The starting design is a 75-residue helical minibinder that lies with its third and fourth helices against its target, a very short patch repair endonuclease from the Terrabacteria group. All structures and binding effects described here are computed predictions, and experiments could show something different.

Target sequence: MRANRGISRREVLFRRALWRAGVRGYRVQTRLPGRPDITFPALRLVVFVNGCFWHRCPVCQPRLPAANAEFWSAKFRENRRRDEEARANLQAAGWDVVTVWEHEIRPDPSQRALELATMIRSRRLTHSAGTDA

Starting binder sequence: DMTLEEARELAKKKGLEKVMEFLEKHGLSEAIKIDVIDIAAYLGADAAIEYFRIEANVSEEVMKEFEKILEEAEQ

This is the structural model for those sequences.
């Protein structure tokens, strides 16, 4: 099956909400460290839309699976390492990194999308003003 | 730690009875049944599907049936 092709339902849900909130000028599936779900190149901003299970959301604190616990523990540890490395590499290259957690957008992404839209609009006004000054 | 009985109660509470029936029909271990219900109930169908694909080692046909039942339970 085509599972794990890099586009998740949570990513699609959030992008649709961003579009409805009027956000434009982003790219998807960019070849940057960690392969961010959404990228705003002009702002040097990346957004990761993280599943709470896979990325071990600190708010949800999902349980470690009972079946095959050592396998899952090692897998989550490696995922955390990759996430931390990607964030560090992105920040070192001058990118701001935003994480959007699954629990923040399921079942309704609207509020989180509006928060991000507000931040983006503010950053664009500051960026444009700074460029002209 | 969640017991199988607690997982059955959770399934009733969250509308996942058909998911539990499916897991029992296919003879999945107690631990896998508990995990699937816990993950589906609190983290959603996508997470449960990914867990099951890795952990259950079932045929493609059974996997597709599981996905359908889970997606219907979320509606």
């Amino acid at each position: 099956m085509r599972a794990n092709r890099g586009i998740s339902r949570r990513e699609v849900l959030f992008r649709r909400a961003l579009w409805r909130a009027g956000v434009r000028g982003y790219r998807v599936q960019t070849r940057l460290p960690g392969r961010p779900d959404i990228t705003f190149p002009a702002l040097r901003l990346v957004v990761f839309v993280n599943g709470c299970f896979w990325h071990r959301c600190p708010v949800c604190q999902p349980r470690l699976p009972a079946a095959n616990a050592e396998f899952w523990s090692a897998k989550f540890r490696e995922n955390r390492r990759r996430d931390e490395e990607a964030r560090a590499n992105l920040q070192a290259a001058g990118w701001d990194v935003v994480t959007v957690w699954e629990h923040e957008i399921r079942p309704d992404p609207s509020q989180r999308a509006l928060e991000l839209a507000t931040m983006i609009r503010s950053r664009r006004l500051t960026h444009s003003a700074g460029t002209d000054a | 730690d969640m017991t199988l009985e607690e997982a059955r109660e959770l399934a009733k509470k969250k509308g996942l009875e058909k998911v539990m029936e499916f897991l029992e029909k296919h003879g999945l271990s107690e631990a896998i049944k508990i995990d699937v219900i816990d993950i589906a109930a609190y983290l959603g169908a996508d997470a449960a599907i990914e867990y099951f694909r890795i952990e259950a080692n079932v045929s493609e046909e059974v996997m597709k049936e599981f996905e359908k039942i889970l997606e219907e339970a979320e509606q």

The binder's helix 3 runs along a target loop spanning C60 to N68 and also reaches the target's F53. Helix 4 covers the target's aromatic residues F53, W54, F71 and W72, with binder D46 forming a salt bridge to target R9. Each variant makes one swap in the baseline, the best design so far.

## Variant 1: E71R

The binder's E71, on helix 5, has no steady contact with the target. In the E71R variant, the binder's predicted hold is far weaker, and the starting design remains the baseline. The variant cannot be placed on the target with confidence. No lost contact explains this, though the new positive charge may be unwelcome near target R9.

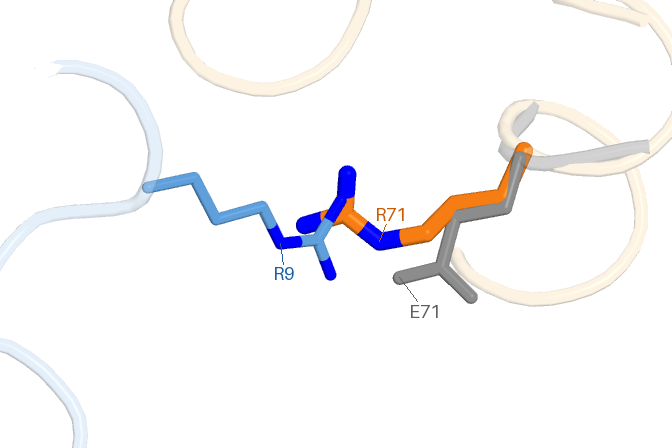
E71R laid onto the earlier design's pose near target R9, with the old side chain gray, the new one orange and the target residue blue. Only one of the repeated predictions is pictured each time, with dashes for its possible hydrogen bonds; the text follows the consensus of the predictions, so the two can differ.

## Variant 2: Y51N

On helix 4, the binder's Y51 rests against target F53, P65 and W72. As a variant of the baseline, Y51N is predicted to be a much weaker binder, and it is dropped. No reliable bound arrangement emerges. A small, polar asparagine probably cannot fill the space that tyrosine occupies among these rings.

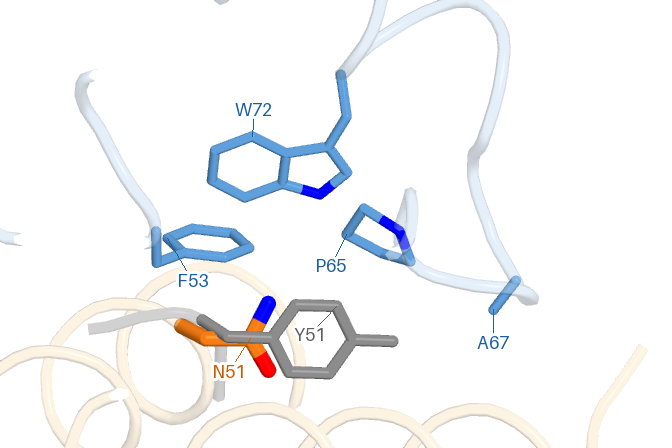
Y51N with target F53, P65, A67 and W72.

## Variant 3: E55K

The binder's E55, also on helix 4, touches target A67 and N68 and hydrogen-bonds to W72. Between E55K and the baseline, the predicted binding advantage goes to the baseline by a wide margin. The variant's position on the target is uncertain. Glutamate can accept a hydrogen bond from the tryptophan ring's NH and lysine cannot, which may account for the loss.

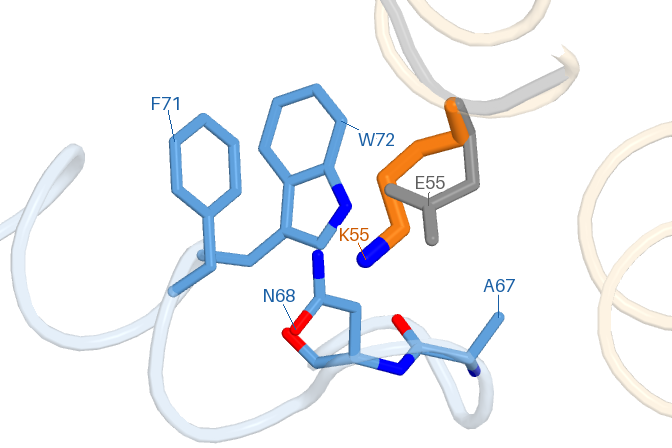
E55K laid onto the earlier design's pose, with target A67, N68, F71 and W72.

## Variant 4: D35V

From helix 3, the binder's D35 lies against target P65 and A66 and hydrogen-bonds to the backbone of A66 and A67. Taken alone, D35V is expected to bind far less tightly than the baseline, so it is set aside. It yields no convincing complex. Valine's side chain cannot accept hydrogen bonds, so the swap likely removes an anchor on the target loop.

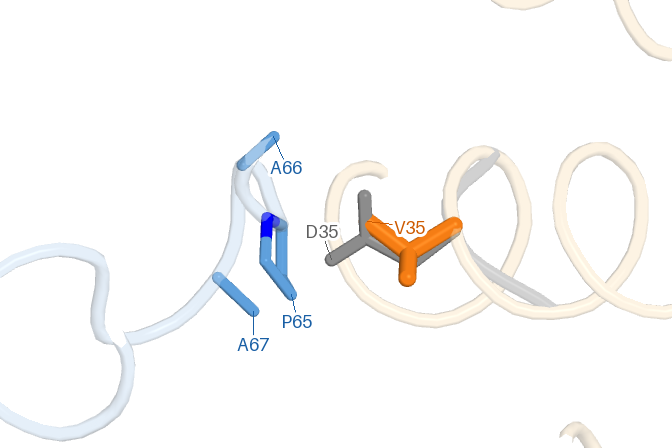
D35V laid onto the earlier design's pose, with target P65, A66 and A67.

## Variant 5: L4I

The binder's L4 sits on helix 1 and makes no consistent target contact. The modelled complex with the L4I variant is tighter than the baseline's, and L4I is carried forward. I4 has no consistent contact either. Elsewhere, binder E50 gains a hydrogen bond to target W54, while binder A47 eases away from target F53. The effect may be indirect, through the way the binder's helices fit together.

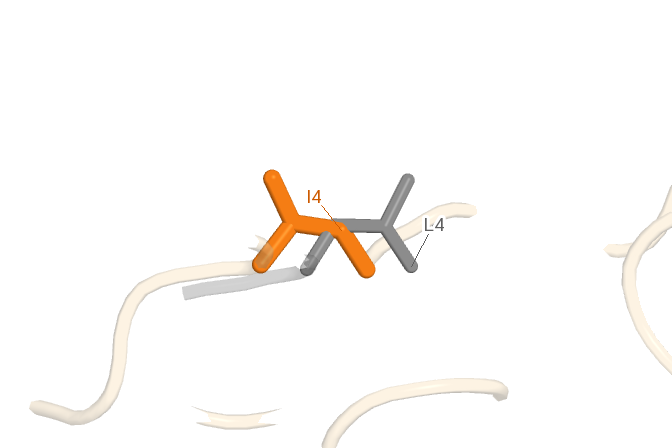
L4I, with no target residue close enough to draw.

## Variant 6: E71R

E71R is now tried on the L4I baseline, where the binder's E71 forms a salt bridge with target R9. In this variant, the computed hold on the target is much weaker, and glutamate stays. There is no dependable placement to inspect. Two arginines would tend to repel each other, an explanation that fits this swap on both backgrounds.

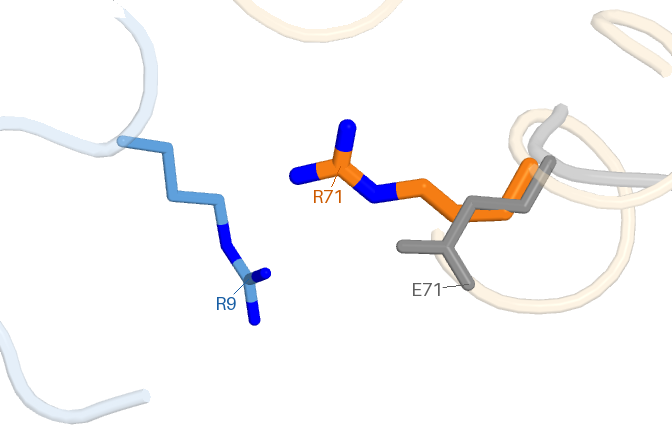
E71R with target R9.

## Variant 7: E50I

The binder's E50, on helix 4, forms a salt bridge with target R10 and both touches and hydrogen-bonds to target W54. E50I is predicted to be a far weaker binder than the baseline and is discarded. How it would sit is unresolved. Isoleucine offers only a nonpolar surface, so the site may need a polar or acidic group.

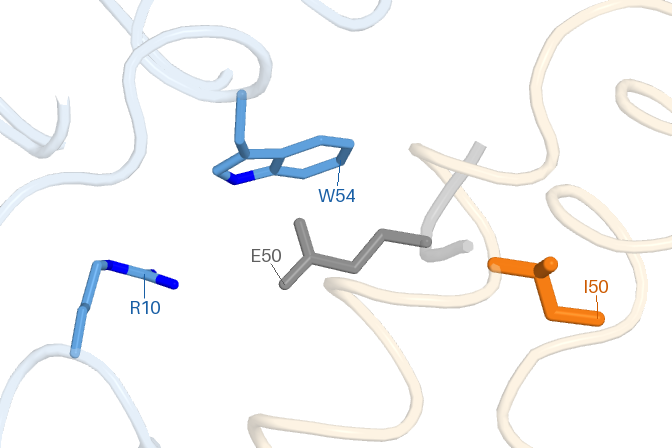
E50I with target R10 and W54.

## Variant 8: I39L

On helix 3, the binder's I39 presses against target F53. Comparing I39L with the baseline, the advantage in predicted binding lies with the baseline, which stands. L39 still meets F53, so the contacts do not explain the difference. Isoleucine's branching may simply fit the space better.

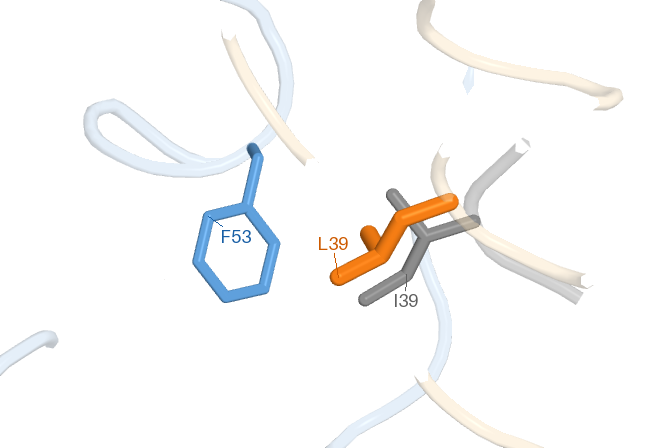
I39L with target F53.

## Variant 9: E55F

This swap puts a ring in place of the binder's E55, which contacts target A67 and N68 and hydrogen-bonds to W72. On its own, E55F is expected to bind much less tightly than the baseline, and it is not kept. F55 lies against target N68, F71 and W72, and binder D38 gains a salt bridge to target R63, but the hydrogen bond to W72 is gone. Together with E55K, this suggests that the position needs an acceptor and that aromatic contact is no substitute.

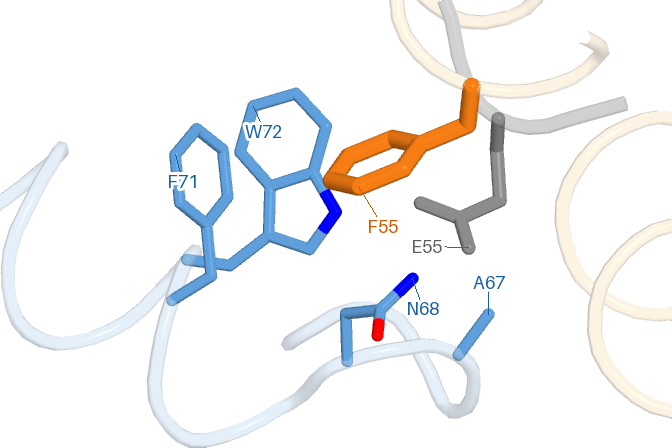
E55F with target A67, N68, F71 and W72.

## Variant 10: A47H

The binder's A47, on helix 4, only grazes target F53 and E102. The complex with the A47H variant is predicted to be far looser, leaving the baseline unchanged. H47 contacts target G51, F53 and E102, and hydrogen-bonds to E102 and the backbone of C52. Fitting a bulky polar ring here may cost more, through crowding or lost contact with water, than those new bonds repay.

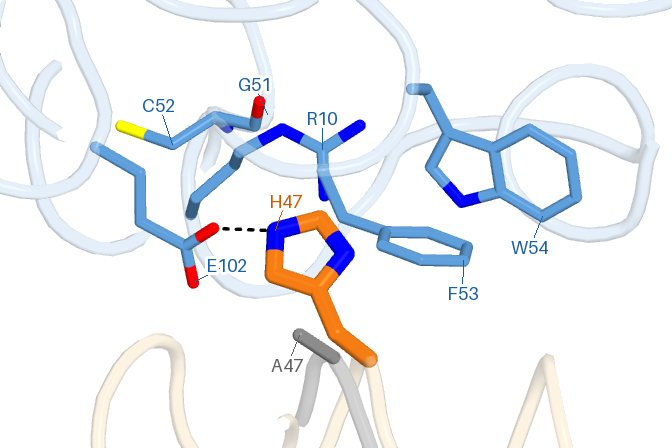
A47H with target R10, G51, C52, F53, W54 and E102.

## Variant 11: M2D

The binder's M2, in a loop at the start of the chain, brushes target R63. In the M2D variant, the modelled hold on the target is weaker, so methionine is retained. D2 makes no lasting target contact, although its charge could in principle attract R63. Losing so faint a contact explains little.

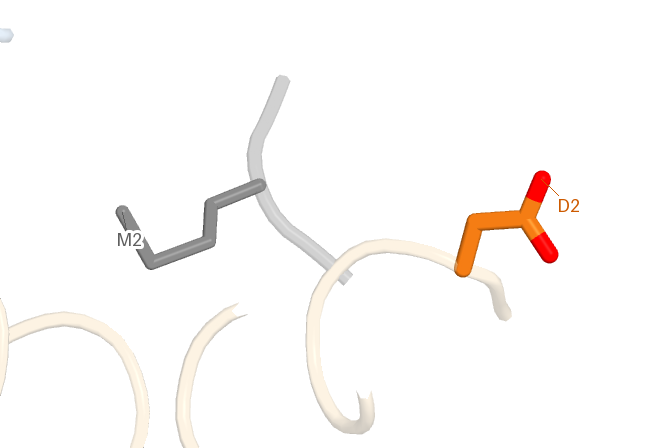
M2D with the old binder laid onto the new pose and no target residue close enough to draw.

## Variant 12: A47T

Threonine now replaces the binder's A47, which lightly touches target F53 and E102. As a variant of the baseline, A47T is predicted to be a stronger binder, and it joins L4I in the new baseline. T47 settles against target F53 and W54, and binder D38 gains a salt bridge to target R63. Meanwhile, binder E50 loses its salt bridge to target R10, and binder L43 and Y51 lose their packing against target C60 and F53, respectively. Threonine seems large enough to reach the rings without histidine's bulk.

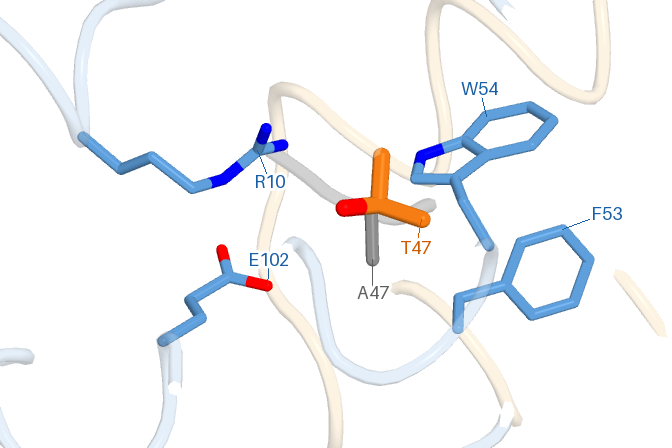
A47T with target R10, F53, W54 and E102.

## Variant 13: A31Q

The binder's A31, on helix 3, sits against target A66 and A67. With A31Q set against the baseline, computed binding strongly favors the baseline, and alanine stays. The variant finds no well-defined position on the target. The helix probably comes too close to the loop here to leave room for glutamine.

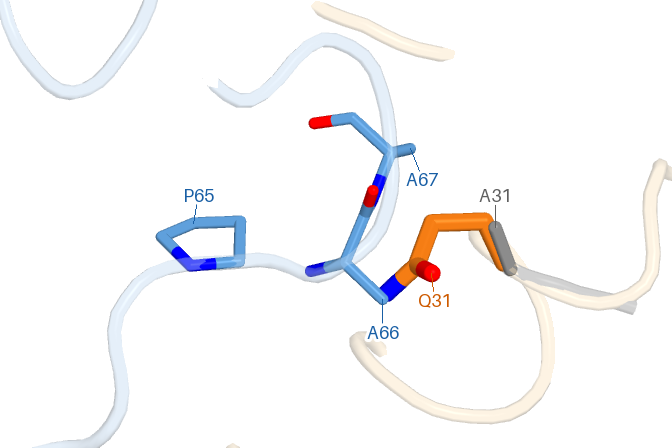
A31Q laid onto the earlier design's pose, with target P65, A66 and A67.

## Variant 14: I32L

Next along helix 3, the binder's I32 makes only glancing contact with target A67. Taken alone, I32L is expected to bind about as tightly as the baseline, which keeps its isoleucine. L32 touches A67 just as lightly, so the exact shape of this side chain appears to matter little.

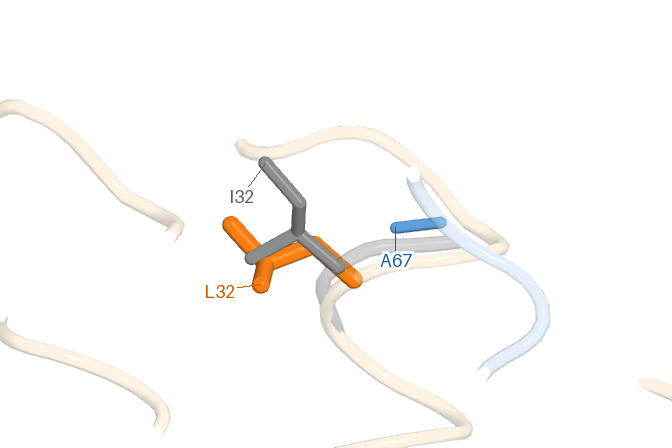
I32L with target A67.

## Variant 15: E50L

In the current baseline, the binder's E50 rests on target W54 without a salt bridge to R10. The complex with the E50L variant is predicted to be much less tight, and the swap is dropped. No trustworthy bound structure results. The earlier salt bridge cannot explain both this result and E50I, so a broader preference for polarity or negative charge near the target's arginines is more plausible.

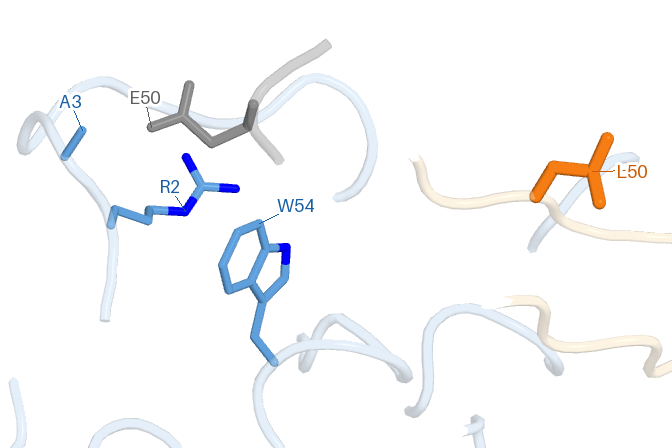
E50L laid onto the earlier design's pose, with target R2, A3 and W54.

## Variant 16: L43F

The binder's L43, on helix 3, touches target F53, and its backbone hydrogen-bonds to target R106. In the L43F variant, the predicted hold is stronger, making this the new baseline. F43 nestles among target C52, F53, C60 and P62. The backbone hydrogen bond is no longer seen, but binder D46 gains a salt bridge to R106. The broad ring likely covers this largely nonpolar patch more fully than leucine does.

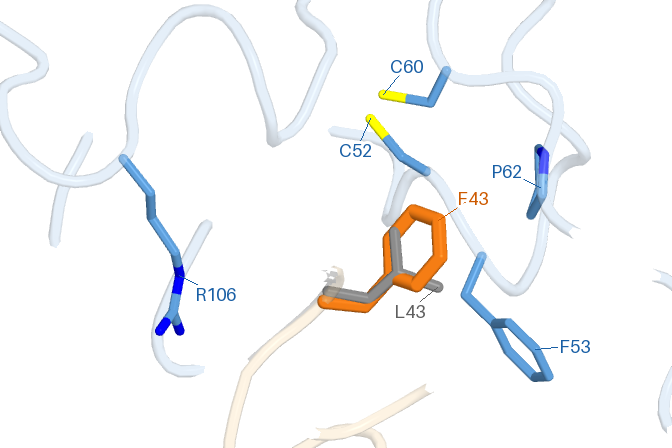
L43F with target C52, F53, C60, P62 and R106.

## Variant 17: F43I

Isoleucine replaces the binder's F43, which contacts target C52, F53, C60 and P62. F43I is predicted to be a far weaker binder than the baseline, so phenylalanine remains. The variant has no clear placement on the target. Since leucine also supports a complex here, being nonpolar appears insufficient: isoleucine lacks the ring's reach, and its branch next to the backbone may fit poorly.

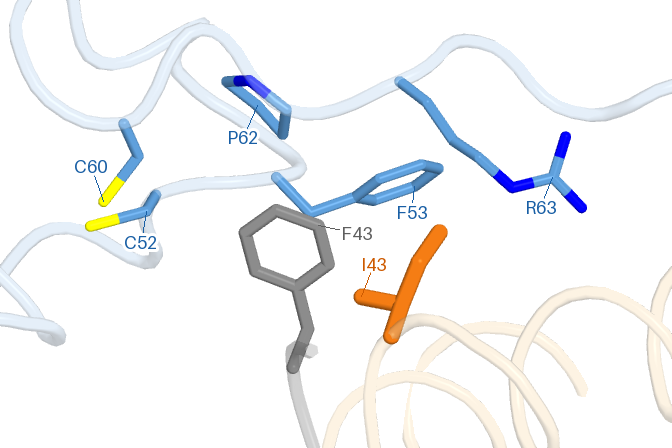
F43I with target C52, F53, C60, P62 and R63.

## What this target wants

The best design carries L4I, L43F and A47T. Its modelled interface is confident, and it is predicted to bind far better than the starting design.

Final binder sequence: DMTIEEARELAKKKGLEKVMEFLEKHGLSEAIKIDVIDIAAYFGADTAIEYFRIEANVSEEVMKEFEKILEEAEQ

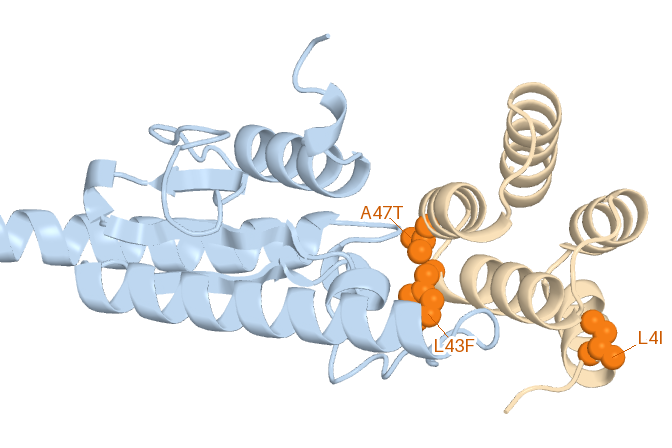
The whole final complex, with the target pale blue, the binder pale orange and the side chains changed by L4I, L43F and A47T as orange spheres.

The predictions favor closely fitted side chains over the target's aromatic surface. Around target F53, that means phenylalanine at binder position 43, isoleucine at 39 and a modestly sized threonine at 47. Binder Y51 supplies a ring against target P65 and W72, while binder I54, never varied, touches target W54, F71 and W72.

Along the target loop, they favor a small residue at binder position 31 and hydrogen-bond acceptors at 35 and 55: aspartate for the backbone of target A66 and A67, and glutamate for target W72. Near the target's arginines, they favor keeping binder E50 and E71, and the untested binder D46 pairs with target R9 and R106. Binder I4 and M2 are also preferred, for reasons the contacts leave unclear.

The changes predicted to harm binding most are bulk at binder positions 31 or 47, isoleucine at 43, a small polar residue at 51, positive charge at 55 or 71, and nonpolar replacements for the acids at 35, 50 and 55.